# Editing a nanobody against a DUF4286 protein

The target is a DUF4286 domain-containing protein from an Acidobacteriota bacterium.

Target sequence: MLVYEVTVCLQYADEEAFRGFMTEAHIPDIVATGCFDQVSFQRLGEKHFRTQYQALHQEDLDRYLTQHAPQFREDFLKHFPGETEVERQVWTIEQSWS

Starting nanobody: QVQLVESGGGLVQTGGSLRLSCAASGRTFSLVSMGWFRQAPGKEREFVSSIFWSDGSTFYANSVKGRFTISRDNAKNTVYLQMNSLKAEDTAVYYCAAQLIPDDTGYSYKLKLYWGQGTQVTVSS

A model of the two together, with the target as the first chain:
């Protein structure tokens, strides 16, 4: 299992507009690709957000990154042109407890 | 290391025009967008305009729409801001800004904002 993690720091973007776009359009559209089985949208503090997308298999993440991610990234950046910093990381889940 | 070098600022009368330019140079990087922000005395830095490197899409703050035009030269990694019908309210330090990825290593990257040193634009009545 892998976690595709995107952290966004808002520099000049309106925080409420960002939350609306993320929860009402961007994240739902990414979920609709079928590449991820769990998604969470988190806030650290003012203007600092993180989305974690869990993929069951490497091939699901690879499909998202090659077929969908470039367009979703461009669409996001164009909604907040020049107004964000973004970090993308991929984590491998070593073990889970429930 | 990435450098942004601005030019074209100066003093102009109201109704006049200026053209700013900014070139991005340095080590290998993936350029996503270039644009302009401005900061008037006692105010926070605000977005003016940007252009996306992938397809040339342009974006403008409402306060400058119809008066300012952003353009680019892809081969030179250079962005231009044509400022027409200048007003006293346009007086500010104008900063070139670039969104870029300095080290794209596949699955992990950081998209960062980079800034020039700024150029003064003064609009006198």
């Amino acid at each position: 299992m892998l976690v595709y993690e995107v952290t966004v720091c808002l520099q000049y973007a309106d925080e409420e507009a960002f939350r609306g776009f993320m929860t009402e359009a961007h994240i739902p559209d990414i979920v609709a690709t079928g590449c991820f089985d769990q998604v969470s949208f988190q806030r650290l503090g003012e203007k600092h957000f993180r989305t974690q997308y869990q993929a069951l298999h490497q091939e699901d993440l690879d499909r998202y990154l090659t077929q969908h991610a470039p367009q979703f990234r461009e669409d996001f950046l164009k909604h907040f042109p020049g107004e964000t910093e973004v970090e993308r990381q991929v984590w491998t889940i070593e073990q889970s407890w429930s | 290391q990435v450098q942004l070098v601005e030019s074209g600022g100066g003093l102009v009368q109201t109704g006049g025009s200026l053209r700013l330019s900014c070139a991005a140079s340095g080590r290998t990087f993936s350029l996503v967008s270039m644009g302009w922000f401005r900061q008037a005395p006692g105010k926070e830095r605000e977005f003016v305009s940007s252009i996306f490197w992938s397809d040339g899409s342009t974006f403008y703050a409402n306060s400058v729409k119809g008066r300012f035009t952003i353009s680019r030269d892809n081969a030179k990694n250079t962005v231009y801001l044509q400022m027409n019908s200048l007003k006293a309210e346009d007086t500010a330090v104008y900063y070139c800004a670039a969104q870029l990825i300095p080290d794209d290593t596949g699955y992990s990257y950081k998209l960062k904002l980079y800034w020039g040193q700024g150029t003064q634009v003064t609009v006198s009545s």

The site spans a helical surface that includes target Leu65, Arg73, Glu74, Leu77 and Lys78, a loop around Pro81 and Gly82, and a strand from Glu85 to Val90. The nanobody's CDR3 runs along the strand, its CDR2 faces the helix, and its framework touches Pro81 and Tyr12. Numbering is sequential along each chain, with no antibody scheme, and edited residues always belong to the nanobody.

Nothing here is measured: a computer model predicts the structures and judges each edit by its interface.

## 1. Position 108

What does isoleucine in place of Ser108 do in CDR3? Computed binding goes up, and this becomes the running best. Serine grazes target Arg88, Gln89 and Val90, and isoleucine only Arg88, so the local contacts do not explain the gain. Elsewhere, nanobody Phe37 and Leu113 now rest against target Glu83.

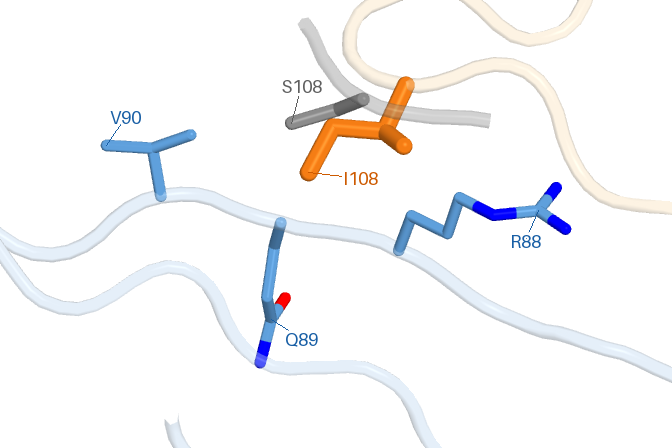
Isoleucine (orange) in place of Ser108 (gray), with target Arg88, Gln89 and Val90 (blue). These views use one predicted model apiece and draw its polar contacts as dashes; the description keeps to bonds found in a majority of the models.

## 2. Position 52

How does tyrosine in place of Phe52 fare in CDR2? It is predicted to be tolerated, ranking about level, and is not carried forward. Both rings lie against target Glu74, Leu77 and Lys78. The added hydroxyl finds no partner, and nanobody Ser54 loses its hydrogen bond to Glu74.

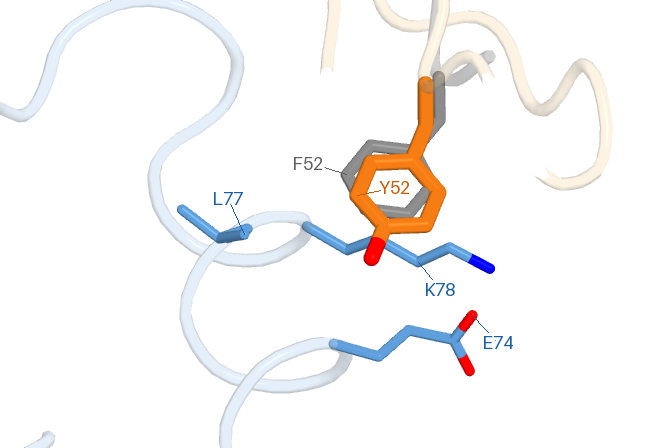
Tyrosine in place of Phe52, with target Glu74, Leu77 and Lys78.

## 3. Positions 99 and 111

What about arginine in place of Gln99 and isoleucine in place of Leu111, both in CDR3? The pair ranks far worse. Glutamine touches target Gly82 and hydrogen-bonds to Thr84; arginine also reaches the backbone of Leu77, Phe80 and Pro81. Isoleucine keeps the backbone bond to target Val86 but no longer packs against it. Extra hydrogen bonds evidently do not ensure a better prediction.

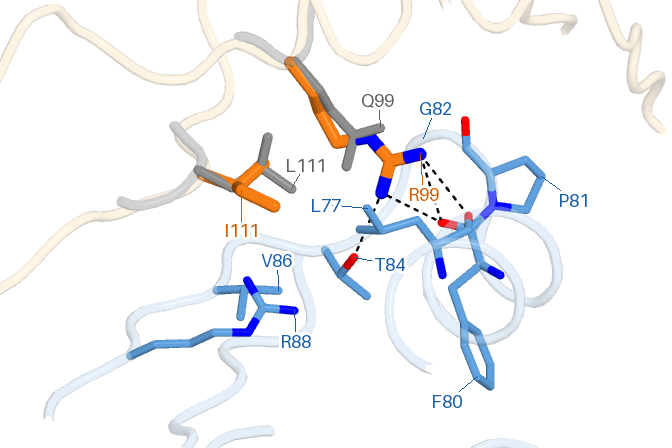
Arginine at 99 and isoleucine at 111, with target Leu77, Phe80, Pro81, Gly82, Thr84 and Val86.

## 4. Positions 107 and 111

Suppose phenylalanine in place of Tyr107 accompanies isoleucine in place of Leu111? The design comes out far behind in the prediction. Either ring at 107 only brushes the target near Gln89, while isoleucine again loses packing against Val86. That may loosen the fit to the strand, but the two effects cannot be separated.

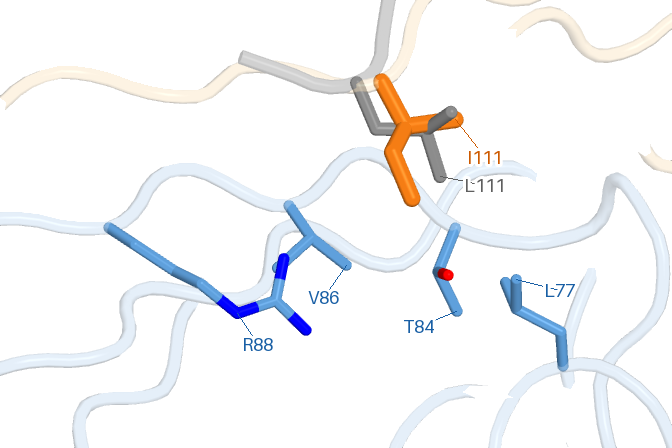
Isoleucine in place of Leu111, with target Leu77, Thr84, Val86 and Arg88.

## 5. Position 99

What follows from serine in place of Gln99? Computed binding goes down sharply, and the model cannot place the nanobody reliably. Serine is probably too short to reproduce glutamine's hydrogen bonds to target Thr84 and its contact with Gly82.

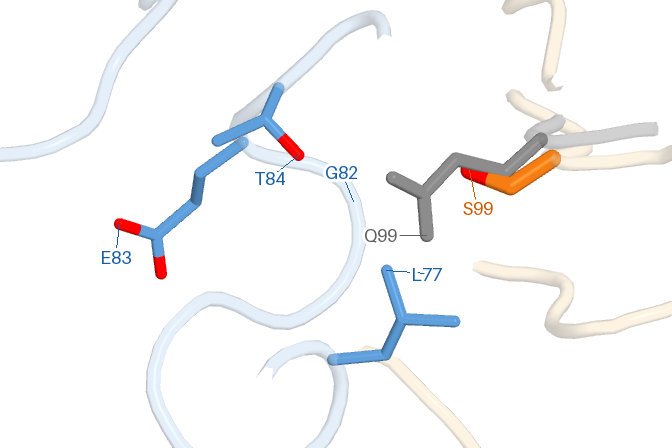
Serine in place of Gln99, with target Leu77, Gly82, Glu83 and Thr84.

## 6. Positions 55 and 111

How do threonine in place of Asp55 and lysine in place of Leu111 fare? They are predicted to be severely damaging, and the docking becomes uncertain. Threonine cannot form aspartate's salt bridge with target Lys78, and lysine would bring a charge to where leucine meets hydrophobic Leu77 and Val86. Either could be responsible.

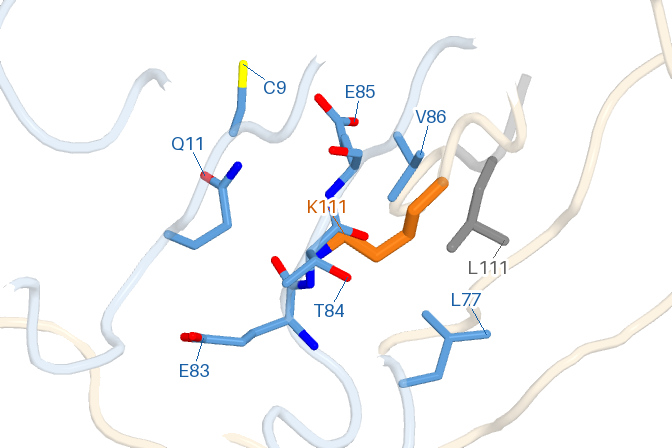
Lysine in place of Leu111, laid onto the earlier pose, with target Leu77, Thr84, Glu85 and Val86.

## 7. Positions 33 and 110

What comes of asparagine in place of both Ser33, in CDR1, and Lys110, in CDR3? The pair is superior by the score and joins Ile108 in the running best. Residue 33 remains at the fringe of target Gly82. Asn110 still lies against target Glu87 but trades lysine's salt bridge for a hydrogen bond to the Arg88 backbone.

Nearby, nanobody Ile108 now packs against target Tyr4 and Leu65, and Tyr107 bonds through its backbone to Arg73. CDR3 seems better seated, though neither edit can take sole credit.

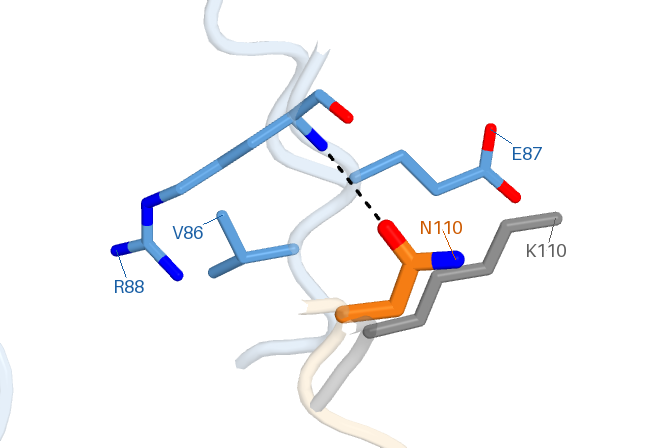
Asparagine in place of Lys110, with target Val86, Glu87 and Arg88.

## 8. Positions 99 and 107

Where does arginine in place of Gln99 lead when paired with phenylalanine in place of Tyr107? The result is far inferior by the score. Phenylalanine preserves tyrosine's contacts with target Leu65, Thr66 and Arg73. Arginine gives up the backbone bonds to Gly82 and Thr84 and turns toward Leu77, Phe80 and Pro81, making it the likelier cause.

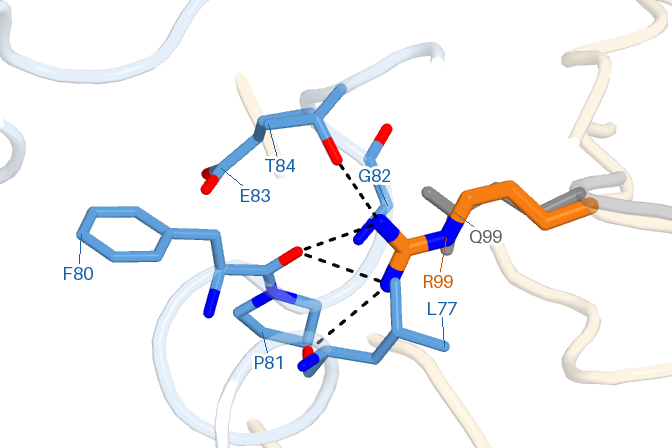
Arginine in place of Gln99, with target Leu77 and Phe80 through Thr84.

## 9. Positions 99 and 109

And arginine in place of Gln99 with glutamate in place of Tyr109? This ranks worse, and the nanobody shifts on the target. Arginine bonds to the backbone of target Glu83 instead of Gly82 and Thr84. Glutamate only grazes Val90, losing tyrosine's contact with Arg73 and backbone bond to Arg88. The framework's packing on target Tyr12 also goes.

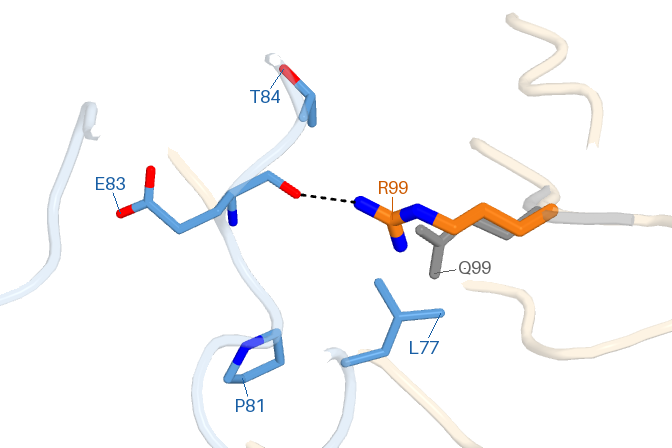
Arginine in place of Gln99, the old binder laid onto the new pose, with target Leu77, Pro81, Glu83 and Thr84.

## 10. Positions 52 and 109

What if tyrosine in place of Phe52 joins glutamate in place of Tyr109? Computed binding goes down steeply. Tyr52 touches target Glu74 instead of Pro81. Glu109 forms a salt bridge with target Arg73, but nanobody Tyr107 loses its bond there and Ile108 leaves Leu65 and Val90. Since Tyr52 was tolerated earlier, suspicion falls on the glutamate.

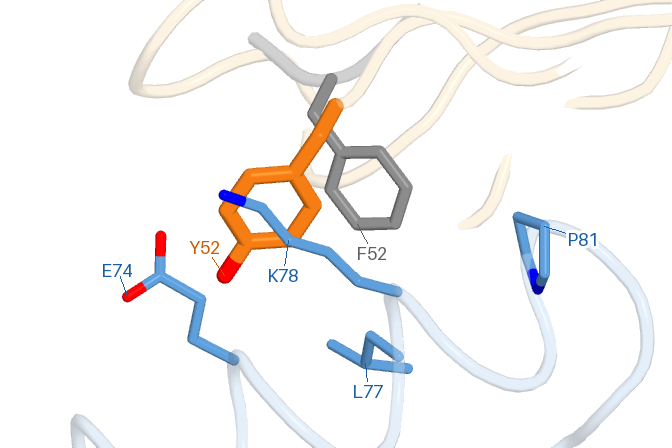
Tyrosine in place of Phe52, with target Glu74, Leu77, Lys78 and Pro81.

## 11. Position 99

What does arginine in place of Gln99 do alone? It is predicted to be strongly damaging. It keeps backbone bonds to target Gly82 and Thr84 but loses the other Thr84 bond and leans on Leu77. Nanobody Leu111 comes away from target Val86, and Leu113 from Gln11. With serine also ranking far worse, the position seems to need glutamine's intermediate reach and neutral amide.

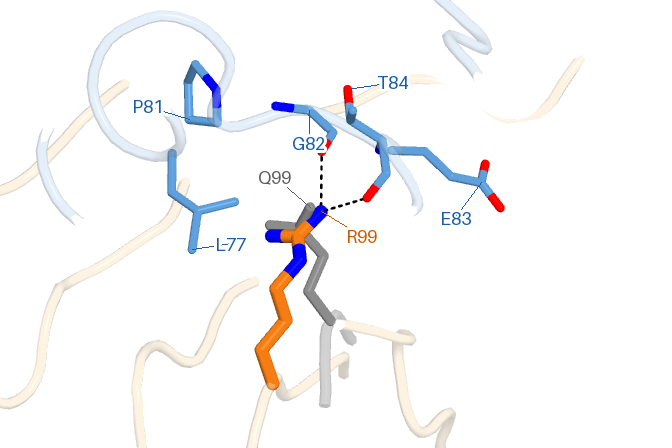
Arginine in place of Gln99, with target Leu77 and Pro81 through Thr84.

## 12. Positions 50 and 55

How does CDR2 respond to threonine in place of Ser50 and glycine in place of Asp55? The design ranks far worse. Threonine sits more firmly on target Pro81, but glycine removes the salt bridge to Lys78, and nanobody Ser57 loses its hydrogen bond there too. Holding Lys78 may matter more than relieving aspartate's repulsion from target Glu74.

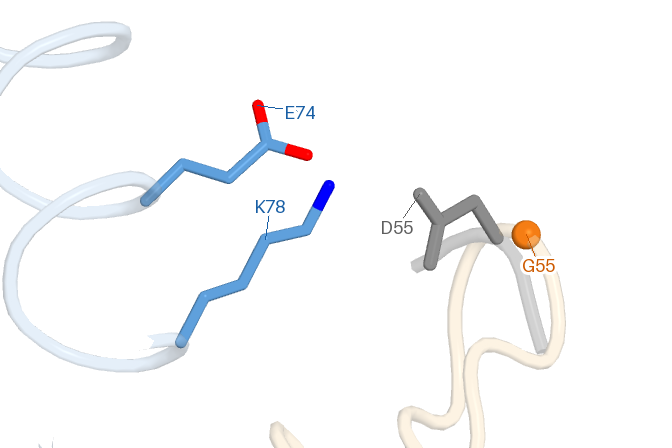
Glycine in place of Asp55, with target Glu74 and Lys78.

## 13. Positions 52 and 109

What of isoleucine in place of Phe52 and phenylalanine in place of Tyr109? Together they come out far behind in the prediction. Phe109 retains tyrosine's contacts with target Arg73 and Arg88. Ile52 reaches only Leu77, where the ring also covered Lys78 and Pro81, which suggests that this surface needs a broad aromatic face.

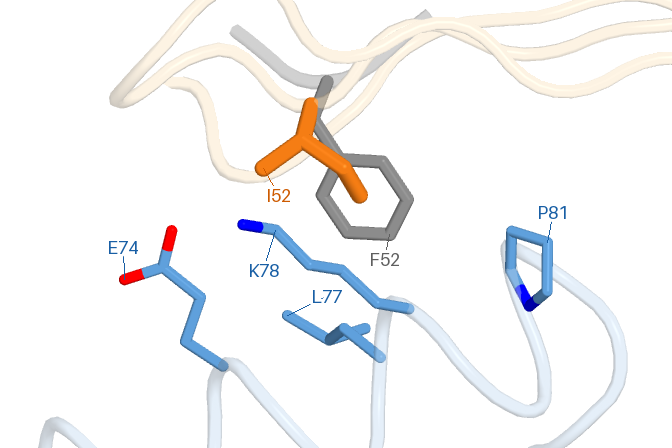
Isoleucine in place of Phe52, with target Glu74, Leu77, Lys78 and Pro81.

## 14. Positions 109 and 113

What happens with glutamate in place of Tyr109 and lysine in place of Leu113? Computed binding goes down a long way. Both form salt bridges, with target Arg73 and Glu85 respectively, but their backbone bonds to Arg88 and Glu85 disappear, as does leucine's packing on Gln11. Exposed charge pairs compete with water and may be poor compensation.

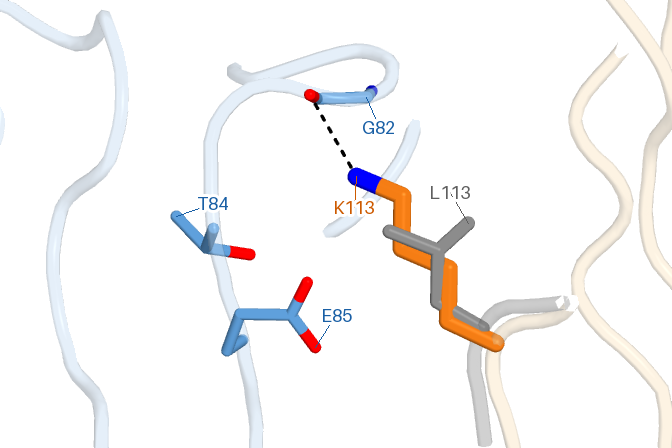
Lysine in place of Leu113, the old binder laid onto the new pose, with target Gly82, Thr84 and Glu85.

## 15. Position 110

How does arginine in place of Asn110 compare? It is far inferior by the score. The salt bridge with target Glu87 returns at the expense of the bond to the Arg88 backbone, and nanobody Tyr107 loses its hold on Leu65 and Arg73. This largely mirrors trial 7 and suggests that a short amide seats the loop better than a long positive side chain.

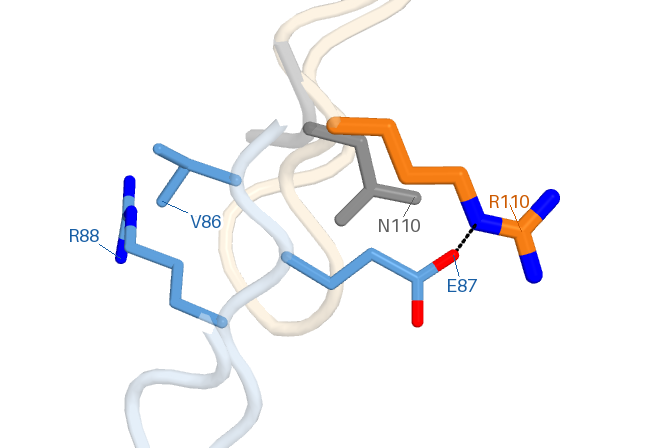
Arginine in place of Asn110, with target Val86, Glu87 and Arg88.

## 16. Positions 54 and 111

What do glycine in place of Ser54 and histidine in place of Leu111 bring? They rank far worse. Glycine loses serine's hydrogen bond to target Glu74, although trial 2 lost it without a clear penalty. Histidine keeps leucine's contacts with Leu77 and Val86, but a polar ring may suit these hydrophobic neighbours poorly.

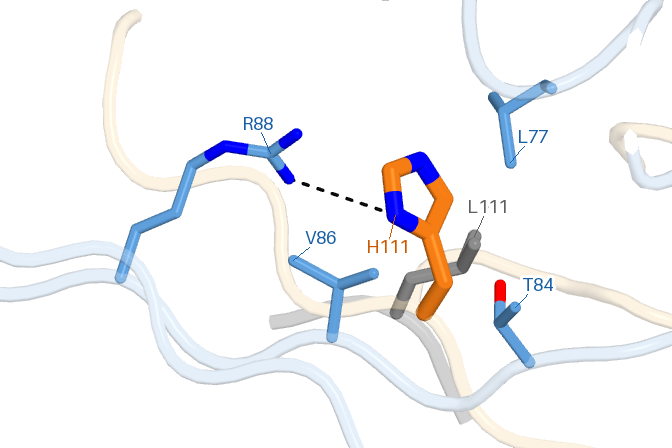
Histidine in place of Leu111, with target Leu77, Thr84, Val86 and Arg88.

## 17. Positions 33 and 59

Where does tyrosine in place of both Asn33 and Phe59 leave the design? It comes out behind in the prediction. Tyr33 presses on target Pro81 and Gly82, but Tyr59 leaves Pro81 and only skims Lys78. Nanobody Phe47 also loses Pro81, so the new ring at 33 may be displacing established contacts.

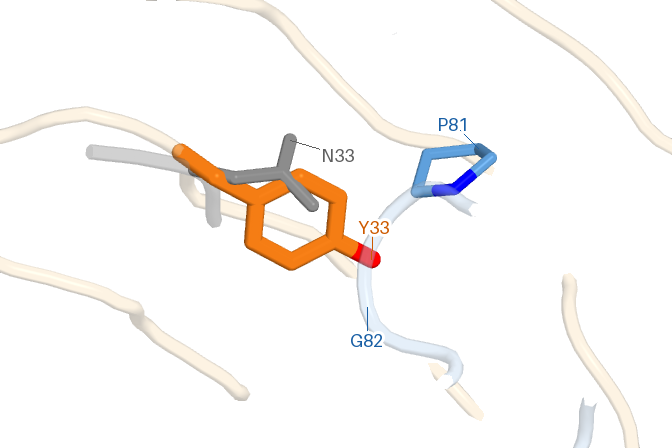
Tyrosine in place of Asn33, with target Pro81 and Gly82.

## 18. Positions 33 and 111

What about serine in place of Asn33 and isoleucine in place of Leu111? The pair is predicted to be advantageous and becomes the running best. The restored serine just brushes target Gly82, and nanobody Phe52 gains contact with Glu74. Unlike in trials 3 and 4, isoleucine keeps all of leucine's contacts with Leu77 and Val86, so its fit may depend on the surrounding sequence. The contacts do not reveal which edit helps.

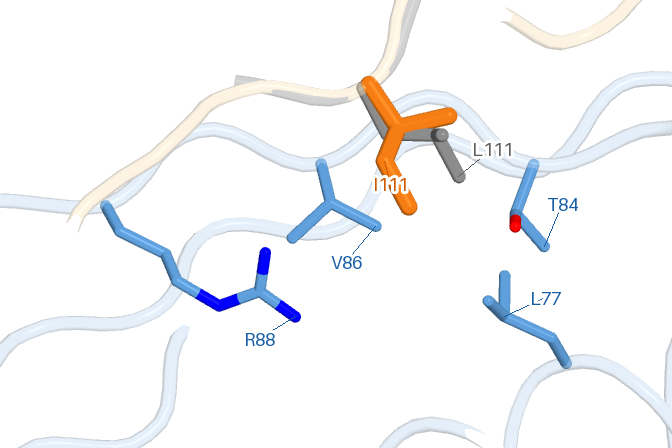
Isoleucine in place of Leu111, with target Leu77, Thr84, Val86 and Arg88.

## 19. Positions 107 and 109

How do tryptophan in place of Tyr107 and arginine in place of Tyr109 fare? Computed binding goes down. Tryptophan keeps target Leu65 but loses Thr66, and arginine replaces packing on target Arg73 with a nearby like charge. Between them, nanobody Ile108 loses Tyr4, Leu65 and Val90, perhaps through crowding or repulsion.

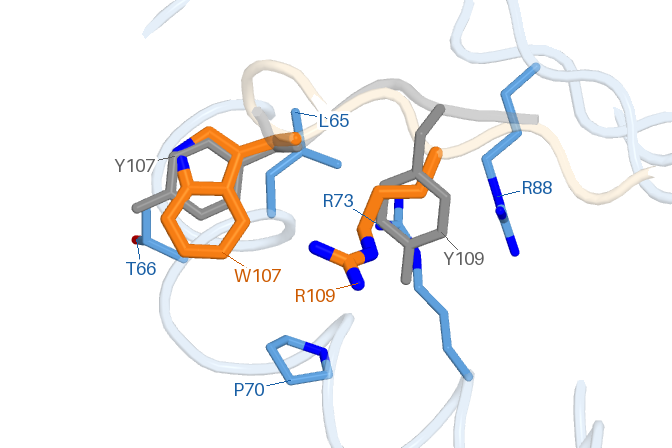
Tryptophan at 107 and arginine at 109, with target Leu65, Thr66, Pro70, Arg73 and Arg88.

## What this target wants

The best design overall comes from trial 18. It carries Ile108, Asn110 and Ile111, ranks far better than the start and has a confidently predicted interface.

Final nanobody: QVQLVESGGGLVQTGGSLRLSCAASGRTFSLVSMGWFRQAPGKEREFVSSIFWSDGSTFYANSVKGRFTISRDNAKNTVYLQMNSLKAEDTAVYYCAAQLIPDDTGYIYNIKLYWGQGTQVTVSS

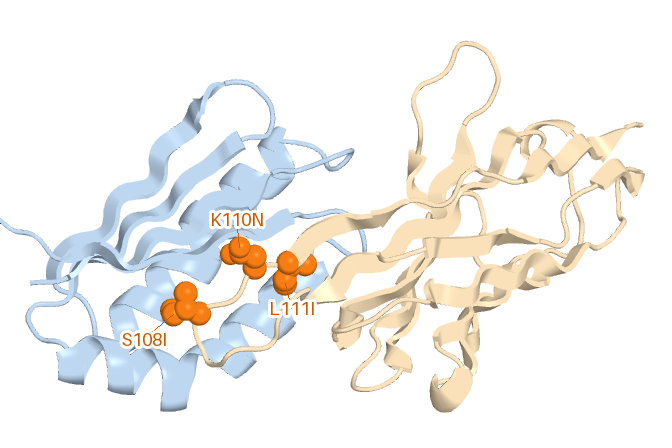
The final complex, with the target pale blue, the nanobody pale orange and the side chains that differ from the start as orange spheres.

The predictions favor a CDR3 held to the target strand by backbone bonds from 109, 111 and 113. They favor aliphatic side chains at 108, against target Tyr4, Leu65 and Val90, at 111, against Leu77 and Val86, and at 113, against Gln11 and Glu85. Tyrosines at 107 and 109 cover the helical surface, while neutral amides serve the polar positions: Gln99 at target Thr84 and Asn110 at the Arg88 backbone.

In CDR2, they favor an aromatic ring at 52 and keeping Asp55, Ser57 and Phe59 around target Lys78. Framework Phe37 and Phe47 complete the packing on the target's loops.

They disfavor serine or arginine at 99 and arginine at 110. On the weaker evidence of paired edits, they also disfavor charges at 109, 111 and 113, and the loss of Asp55. Against this target, a new salt bridge is not predicted to repay lost packing or backbone hydrogen bonds.